Tuning a minibinder against a Pseudomonas transposase

The starting design is a 94-residue minibinder with a three-stranded sheet and two helices, modelled against a Pseudomonas transposase, possibly just one domain of it.

Target sequence: MPNIHNCKQCGISLANKYGNARHCSHACRSKTWRQLQTRTISVKLKLTISQFDILKRQAENLNLLINQLIINRATSASGCVHP

Starting binder: GKRLLDKAQFWFEYDESSYGPNLFVEIEFYEEDGEIWLEVTVYYPSEEYKKYAMLAANFIAYHLLANLFPGNKEYIKKAKKYKKKFLKELKKLQ

The predicted pose of the binder on its target:
């Protein structure tokens, strides 16, 4: 009987593979391995609606998308903070 | 439920030499139950990096807020606190 499994990563049938294969390719196997090795820590902070409105206005004033502003400010090496 | 307002992703590398652990970072702003949330998620490769990842996540969150809202001194204080802590932890890992 051919392999009865689907690829653990992408879901494609493995009927054309040897009976113990669990992935369709080396790329999918590597991705599964990386996902099993990833662990997460999350920090969750509340913002006021007023603070979010300020964020939107900052992005508009700088002619940036909000995600561009976030990356810019989060990764800034200078870490400039003005009182 | 949760409604995504914006998302950003990047690799966090503090040491310019790139010998320290590279952490994948996701930053989300979302609305939930009428409230706005900032969530910083850091992906770490193994258990020995968990403390470093937690400190880095807190630093990134408060560093971002301090830059976005410079009139809030508490964000500045917390960013400085977590910066000192994660740098100390990074030295233990090297």
């Amino acid at each position: 009987m051919p392999n009865i499994h689907n690829c653990k990563q992408c879901g494609i049938s493995l009927a054309n593979k040897y009976g113990n294969a669990r992935h369709c390719s080396h790329a999918c196997r590597s991705k599964t391995w990386r996902q099993l090795q990833t662990r997460t820590i999350s920090v969750k902070l509340k913002l006021t609606i007023s603070q979010f409105d300020i964020l939107k206005r900052q992005a508009e004033n700088l002619n940036l998308l909000i995600n561009q502003l976030i990356i810019n400010r989060a990764t800034s090496a200078s870490g400039c903070v003005h009182p | 439920g949760k409604r995504l307002l914006d998302k950003a992703q990047f690799w966090f590398e503090y040491d310019e030499s790139s010998y320290g652990p590279n952490l994948f970072v996701e930053i989300e702003f979302y609305e939930e139950d009428g409230e706005i949330w900032l969530e910083v998620t850091v992906y770490y490769p193994s258990e020995e990096y968990k403390k470093y990842a937690m400190l880095a996540a807190n630093f990134i969150a408060y560093h971002l807020l301090a830059n976005l809202f410079p009139g809030n001194k508490e964000y500045i204080k917390k960013a400085k606190k977590y910066k000192k802590k994660f740098l100390k932890e990074l030295k233990k890992l090297q």

The binder's third strand pairs backbone to backbone with the target strand running from Arg39 to Leu47. Beside this shared sheet, the binder's Leu5, Phe29, Ile36, Leu64 and Leu68 cover a hydrophobic surface that includes the target's Leu47, Phe52, Leu55 and Ile70. All structures and binding changes here are computed predictions, with nothing measured in the lab.

The complex bearing S46Q is likely no tighter or looser than the starting one. Serine and glutamine at this binder loop position both only graze the target's Arg39, so the longer side chain finds no new partner. The starting design stays.

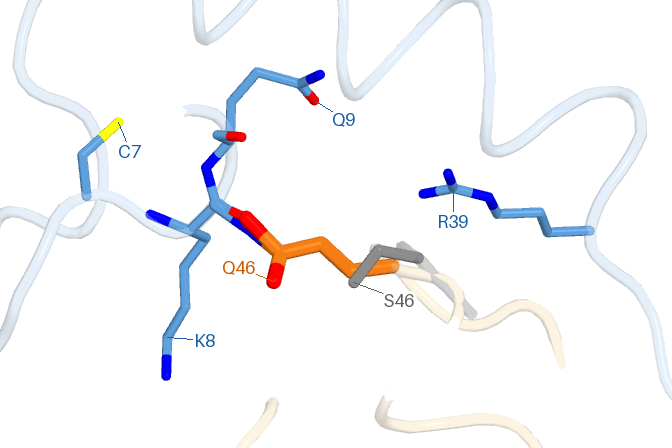
S46Q near the target's Lys8 and Arg39, with the old binder laid onto the new pose, the old side chain gray, the new one orange and target residues blue. Dashes in these pictures mark polar contacts in a single prediction; the text follows the consensus of the predictions, so the two can differ.

Provided L5I is present, the binder's hold on the target is predicted to tighten. Either isomer rests against the target's Phe52 from the first strand. Elsewhere, the binder's Asp6 gains a hydrogen bond to the target's Asn67 and its Phe12 reaches Cys80, while its Ile36 loses Ile49. Isoleucine's branching near the backbone suits strands and may adjust how this one sits. L5I is carried forward.

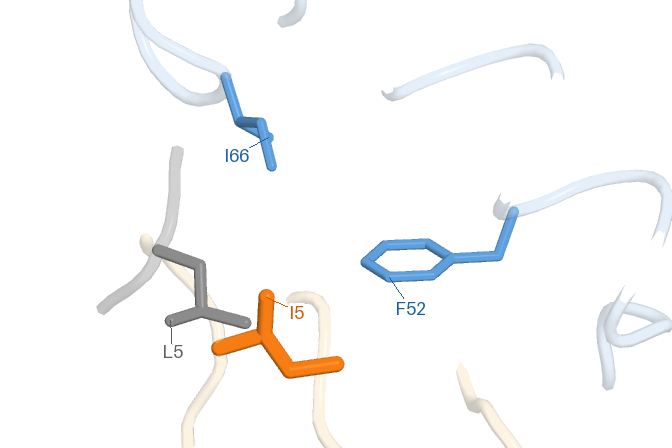
L5I beside the target's Phe52 and Ile66.

With Y43F in place, the binder is expected to match the best design so far. Without its hydroxyl, this third-strand ring keeps the target's Leu36, Gln37 and Thr40 but leaves Trp33. The hydroxyl seems dispensable, and the mutation is not kept.

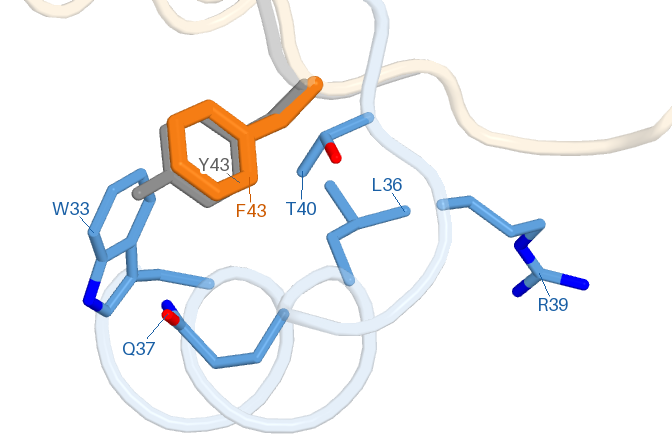
Y43F among the target's Trp33, Leu36, Gln37 and Thr40.

The F24I/L38K pair compromises predicted affinity. In the binder's second strand, Ile24 still meets the target's Trp33. In the third, Lys38 keeps the backbone bond to the target's Leu45 and now lies against Leu47. A charge beside these leucines could be costly, though the smaller side chain at 24 may share the blame.

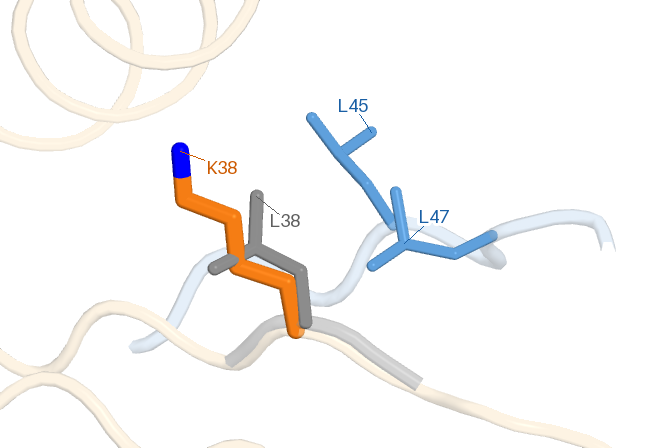
L38K next to the target's Leu45 and Leu47.

The complex bearing F12P/M54F is likely looser than with the best design so far. Proline removes the first strand's contact with the target's Cys80, while Phe54, in the binder's first helix, touches the target's Ile41 as methionine did. Proline lacks the backbone NH used in strand pairing and may disturb the sheet, but neither mutation is tested alone.

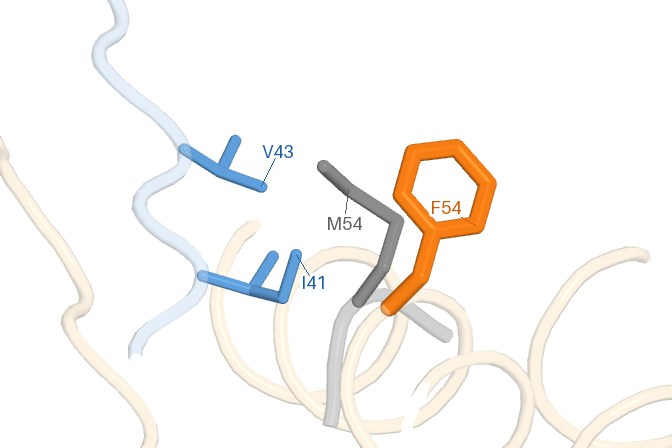
M54F beside the target's Ile41 and Val43.

Once V42A is introduced, the modelled hold loosens. The third strand's backbone bond to the target's Ile41 survives, but the binder's Lys50 loses that residue, and hydrogen bonds to the target's Asn67 and Arg73 disappear. Alanine is smaller and less suited to strands than valine, so it may support the paired strand less well.

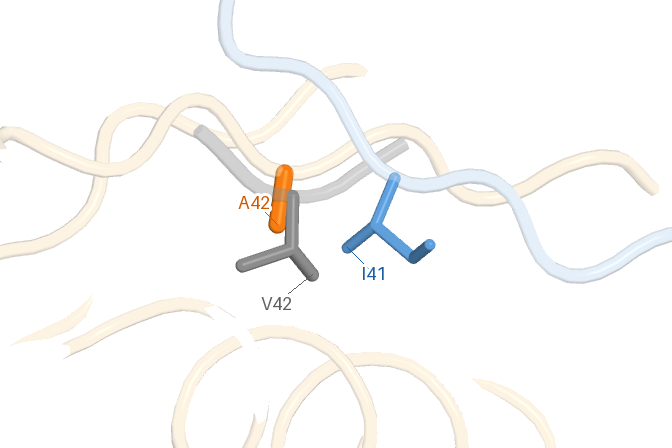
V42A opposite the target's Ile41.

With Q9E/Y19D/N22P in place, the binder appears in the model to equal the best design so far. In a binder loop, Asp19 trades a faint touch on the target's His5 for a salt bridge with Arg22, and Pro22 has no steady partner. Glu9, in the first strand, only brushes the target. Even with a new salt bridge, the set brings no net gain and is left behind.

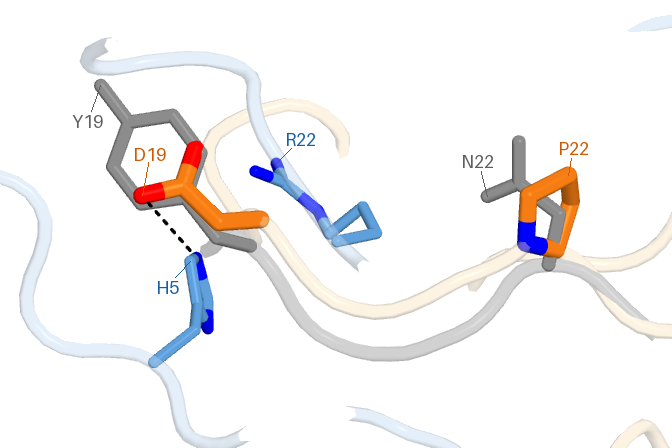
Y19D/N22P near the target's His5 and Arg22, with the old binder laid onto the new pose.

The F10H/E13I/Y43W combination lowers predicted affinity. In the first strand, His10 keeps the target's Thr75 and gains Val81 but loses Ala74 and Cys80. In the following loop, Ile13 gives up a backbone bond to Cys80. The bulkier Trp43 retains only the target's Thr40, losing Trp33, Leu36 and Gln37. Any of these losses could matter.

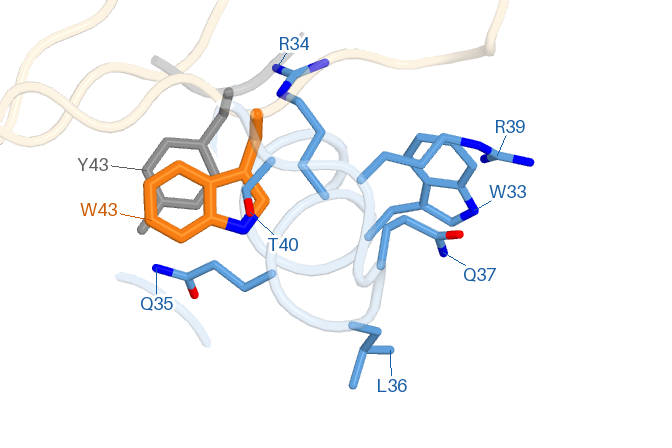
Y43W with the target's Trp33, Leu36, Gln37 and Thr40.

The complex bearing N22P alone is likely about as tight as with the best design so far. Proline sits against the target's Lys8, which asparagine only skimmed. This binder loop seems to tolerate the rigid residue without profiting, so it is not adopted.

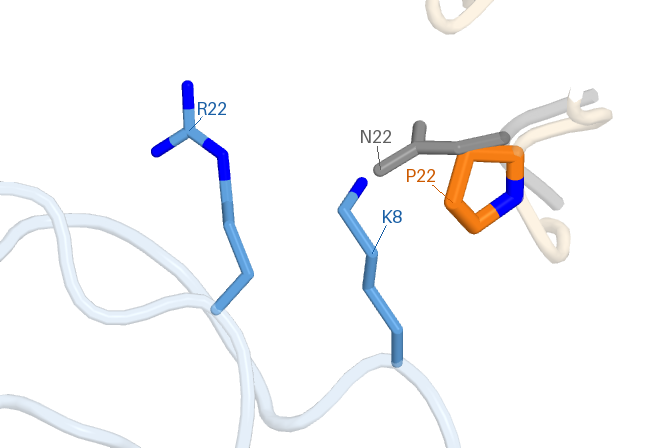
N22P near the target's Lys8 and Arg22.

Provided D6I/L38V is present, the hold is predicted to tighten. In the first strand, Ile6 gives up aspartate's hydrogen bonds to the target's Asn67, yet stays against Ile66 and Asn67 and adds Phe52. In the third, Val38 keeps its backbone bond to the target's Leu45 and now also nestles against it. Both new residues favor strands and suit hydrophobic neighbors, a plausible reason for the gain, though their shares cannot be separated. Both join L5I in the best design so far.

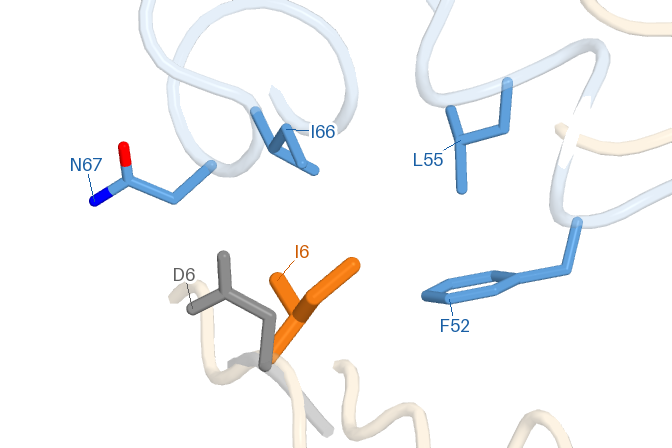
D6I among the target's Phe52, Leu55, Ile66 and Asn67.

With P21R/I36A in place, the binder is expected to underperform the best design so far. Neither residue at loop position 21 has a steady target contact. In the third strand, Ala36 keeps the backbone bond to the target's Leu47 and still touches Phe52, but loses side-chain contact with Leu47 and Ile49. The binder's Ile6 also leaves its former partners. Alanine may be too small for this hydrophobic cluster, although P21R could act indirectly.

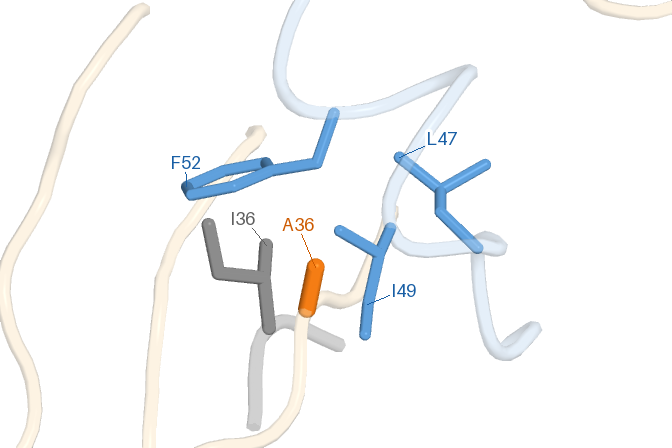
I36A facing the target's Leu47, Ile49 and Phe52.

The I36L/F59M pair weakens computed affinity. Leu36 meets the same target residues as isoleucine, and position 59, in the first helix, has no steady contact before or after. The binder's Phe29 loses the target's Phe52 and its Leu65 loses Leu47. Side-chain shape at 36 may matter as well as size, but the contacts do not settle the cause.

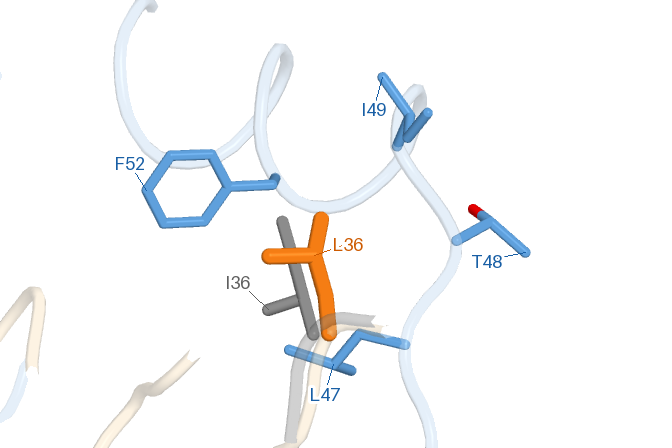
I36L facing the target's Leu47, Ile49 and Phe52.

The complex bearing S18P/W37Y is likely no different in strength from the best design so far. Pro18 drops a marginal loop contact with the target's His5. In the third strand, Tyr37 loses the target's Leu45 but still lies along Lys44 and Lys46, suggesting that a smaller ring can also cover these lysines. The pair is not kept.

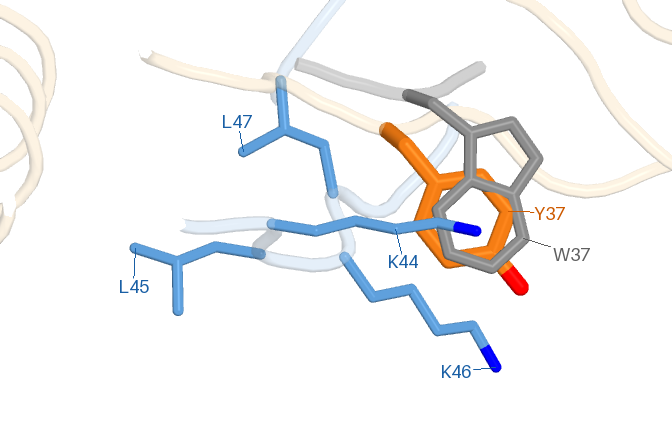
W37Y over the target's Lys44, Leu45 and Lys46.

Given H63R, the predicted hold stays about the same. In the first helix, histidine rests against the target's Ala74 and Gly79, whereas arginine hydrogen-bonds to the Ala74 backbone and reaches Thr75 and Ser76. The binder's Asn67 gains a bond to the Ser76 backbone, while its Leu65 loses the target's Leu47. These exchanges may cancel, and histidine stays.

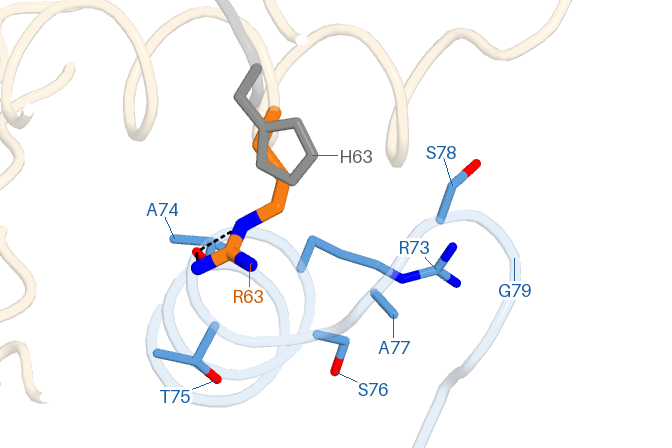
H63R along the target's Arg73 to Gly79.

With K7R in place, the binder appears in the model to match the best design so far. Both side chains at this first-strand position are positive and scarcely reach the target's Asn67, so little changes and lysine stays.

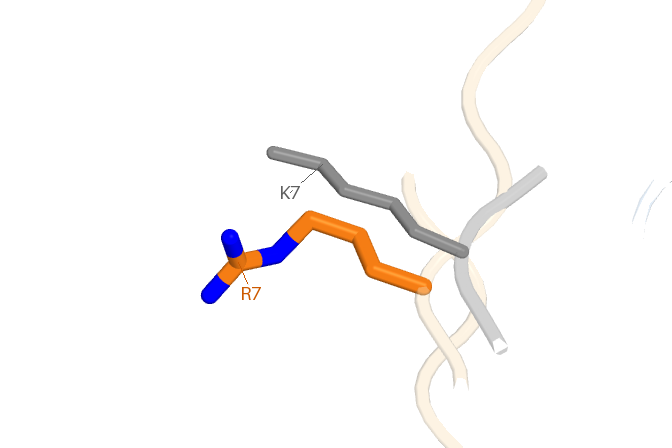
K7R, with no target residue close enough to be drawn.

The L64S/L90V pair sharply reduces predicted affinity, and the binder's pose shifts. In the first helix, Leu64 spans the target's Ile70, Arg73 and Ala74, whereas serine reaches only Ala74. The binder's Ala8 and Phe10 also lose the target's Ile70 and Ile71. Position 90, in the second helix, has no steady target contact. Replacing a hydrophobic anchor with a small polar residue is the likelier cause, though L90V could affect the fold.

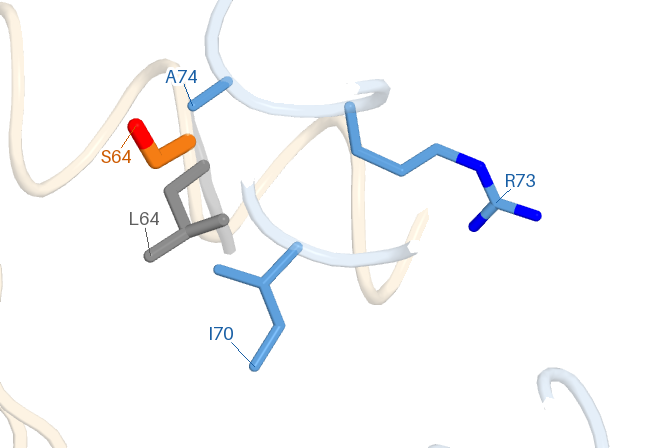
L64S opposite the target's Ile70, Arg73 and Ala74.

The complex bearing E32D/H63Y/L87F is likely looser than with the best design so far. In the second strand, the shorter Asp32 loses the salt bridge to the target's Lys44. Tyr63 keeps the target's Ala74, trades Gly79 for Val81 and bonds to the Ser76 backbone, while position 87 stays out of steady contact. The binder again loses contacts with the target's Ile70 and Ile71, but no single mutation can be blamed.

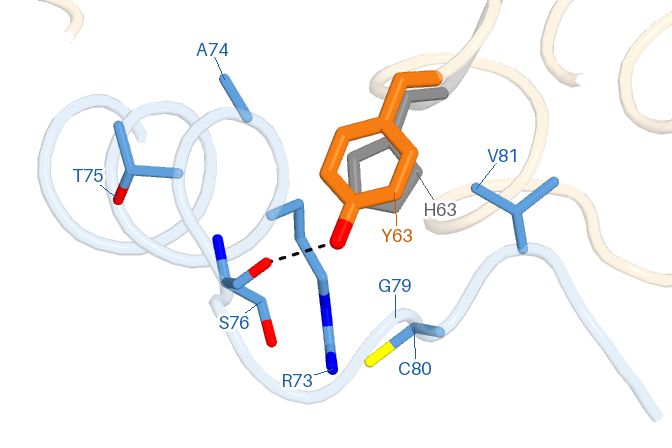
H63Y near the target's Ala74, Ser76 and Val81.

Provided I5L/K7R/H63R is present, the hold is predicted to tighten. The restored Leu5 still meets the target's Phe52, and Arg7 only grazes Asn67. Arg63 again bonds to the target's Ala74 backbone and touches Thr75, and the binder's Asn67 bonds to the Ser76 backbone. Neither arginine helps alone, and isoleucine earlier beats leucine at 5, so the effects may depend on their surroundings. The contacts do not fully explain the gain. All three mutations are kept.

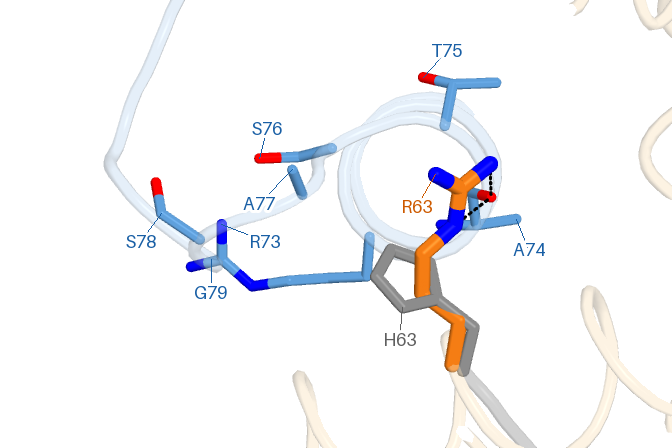
H63R beside the target's Ala74, Thr75 and Ser76.

This design is the best overall. It differs from the start by D6I/K7R/L38V/H63R and is predicted to bind far better, with a confidently modelled interface.

Final binder: GKRLLIRAQFWFEYDESSYGPNLFVEIEFYEEDGEIWVEVTVYYPSEEYKKYAMLAANFIAYRLLANLFPGNKEYIKKAKKYKKKFLKELKKLQ

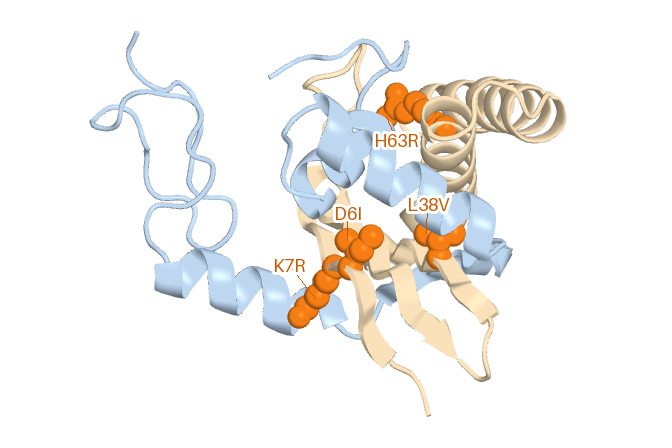
The final complex, with the target pale blue, the binder pale orange and side chains that differ from the start as orange spheres.

Against this target, the predictions favor a binder strand paired with the target's Arg39 to Leu47, with strand-forming hydrophobic residues at binder positions 36, 38 and 42: isoleucine, valine and valine. Tyrosine or phenylalanine serves at 43, and tryptophan or tyrosine appears acceptable at 37, over the target's lysines.

They also favor hydrophobic cover of the target's Phe52, Ile66, Ile70 and Ala74, supplied by the binder's Leu5, Ile6, Phe10, Phe29 and Leu64. Arginine at 63 can bond to the target's backbone, though a predicted gain appears only in combination. Changes at the loosely engaged binder positions 18, 19, 22 and 46 offer little.

The clearest single change to avoid is alanine at 42. Evidence from combined mutations also argues against serine at 64, alanine or leucine at 36, lysine at 38 and proline at 12. Backbone pairing survives in several designs predicted to be weaker, so the side chains around the shared sheet deserve as much care as the sheet itself.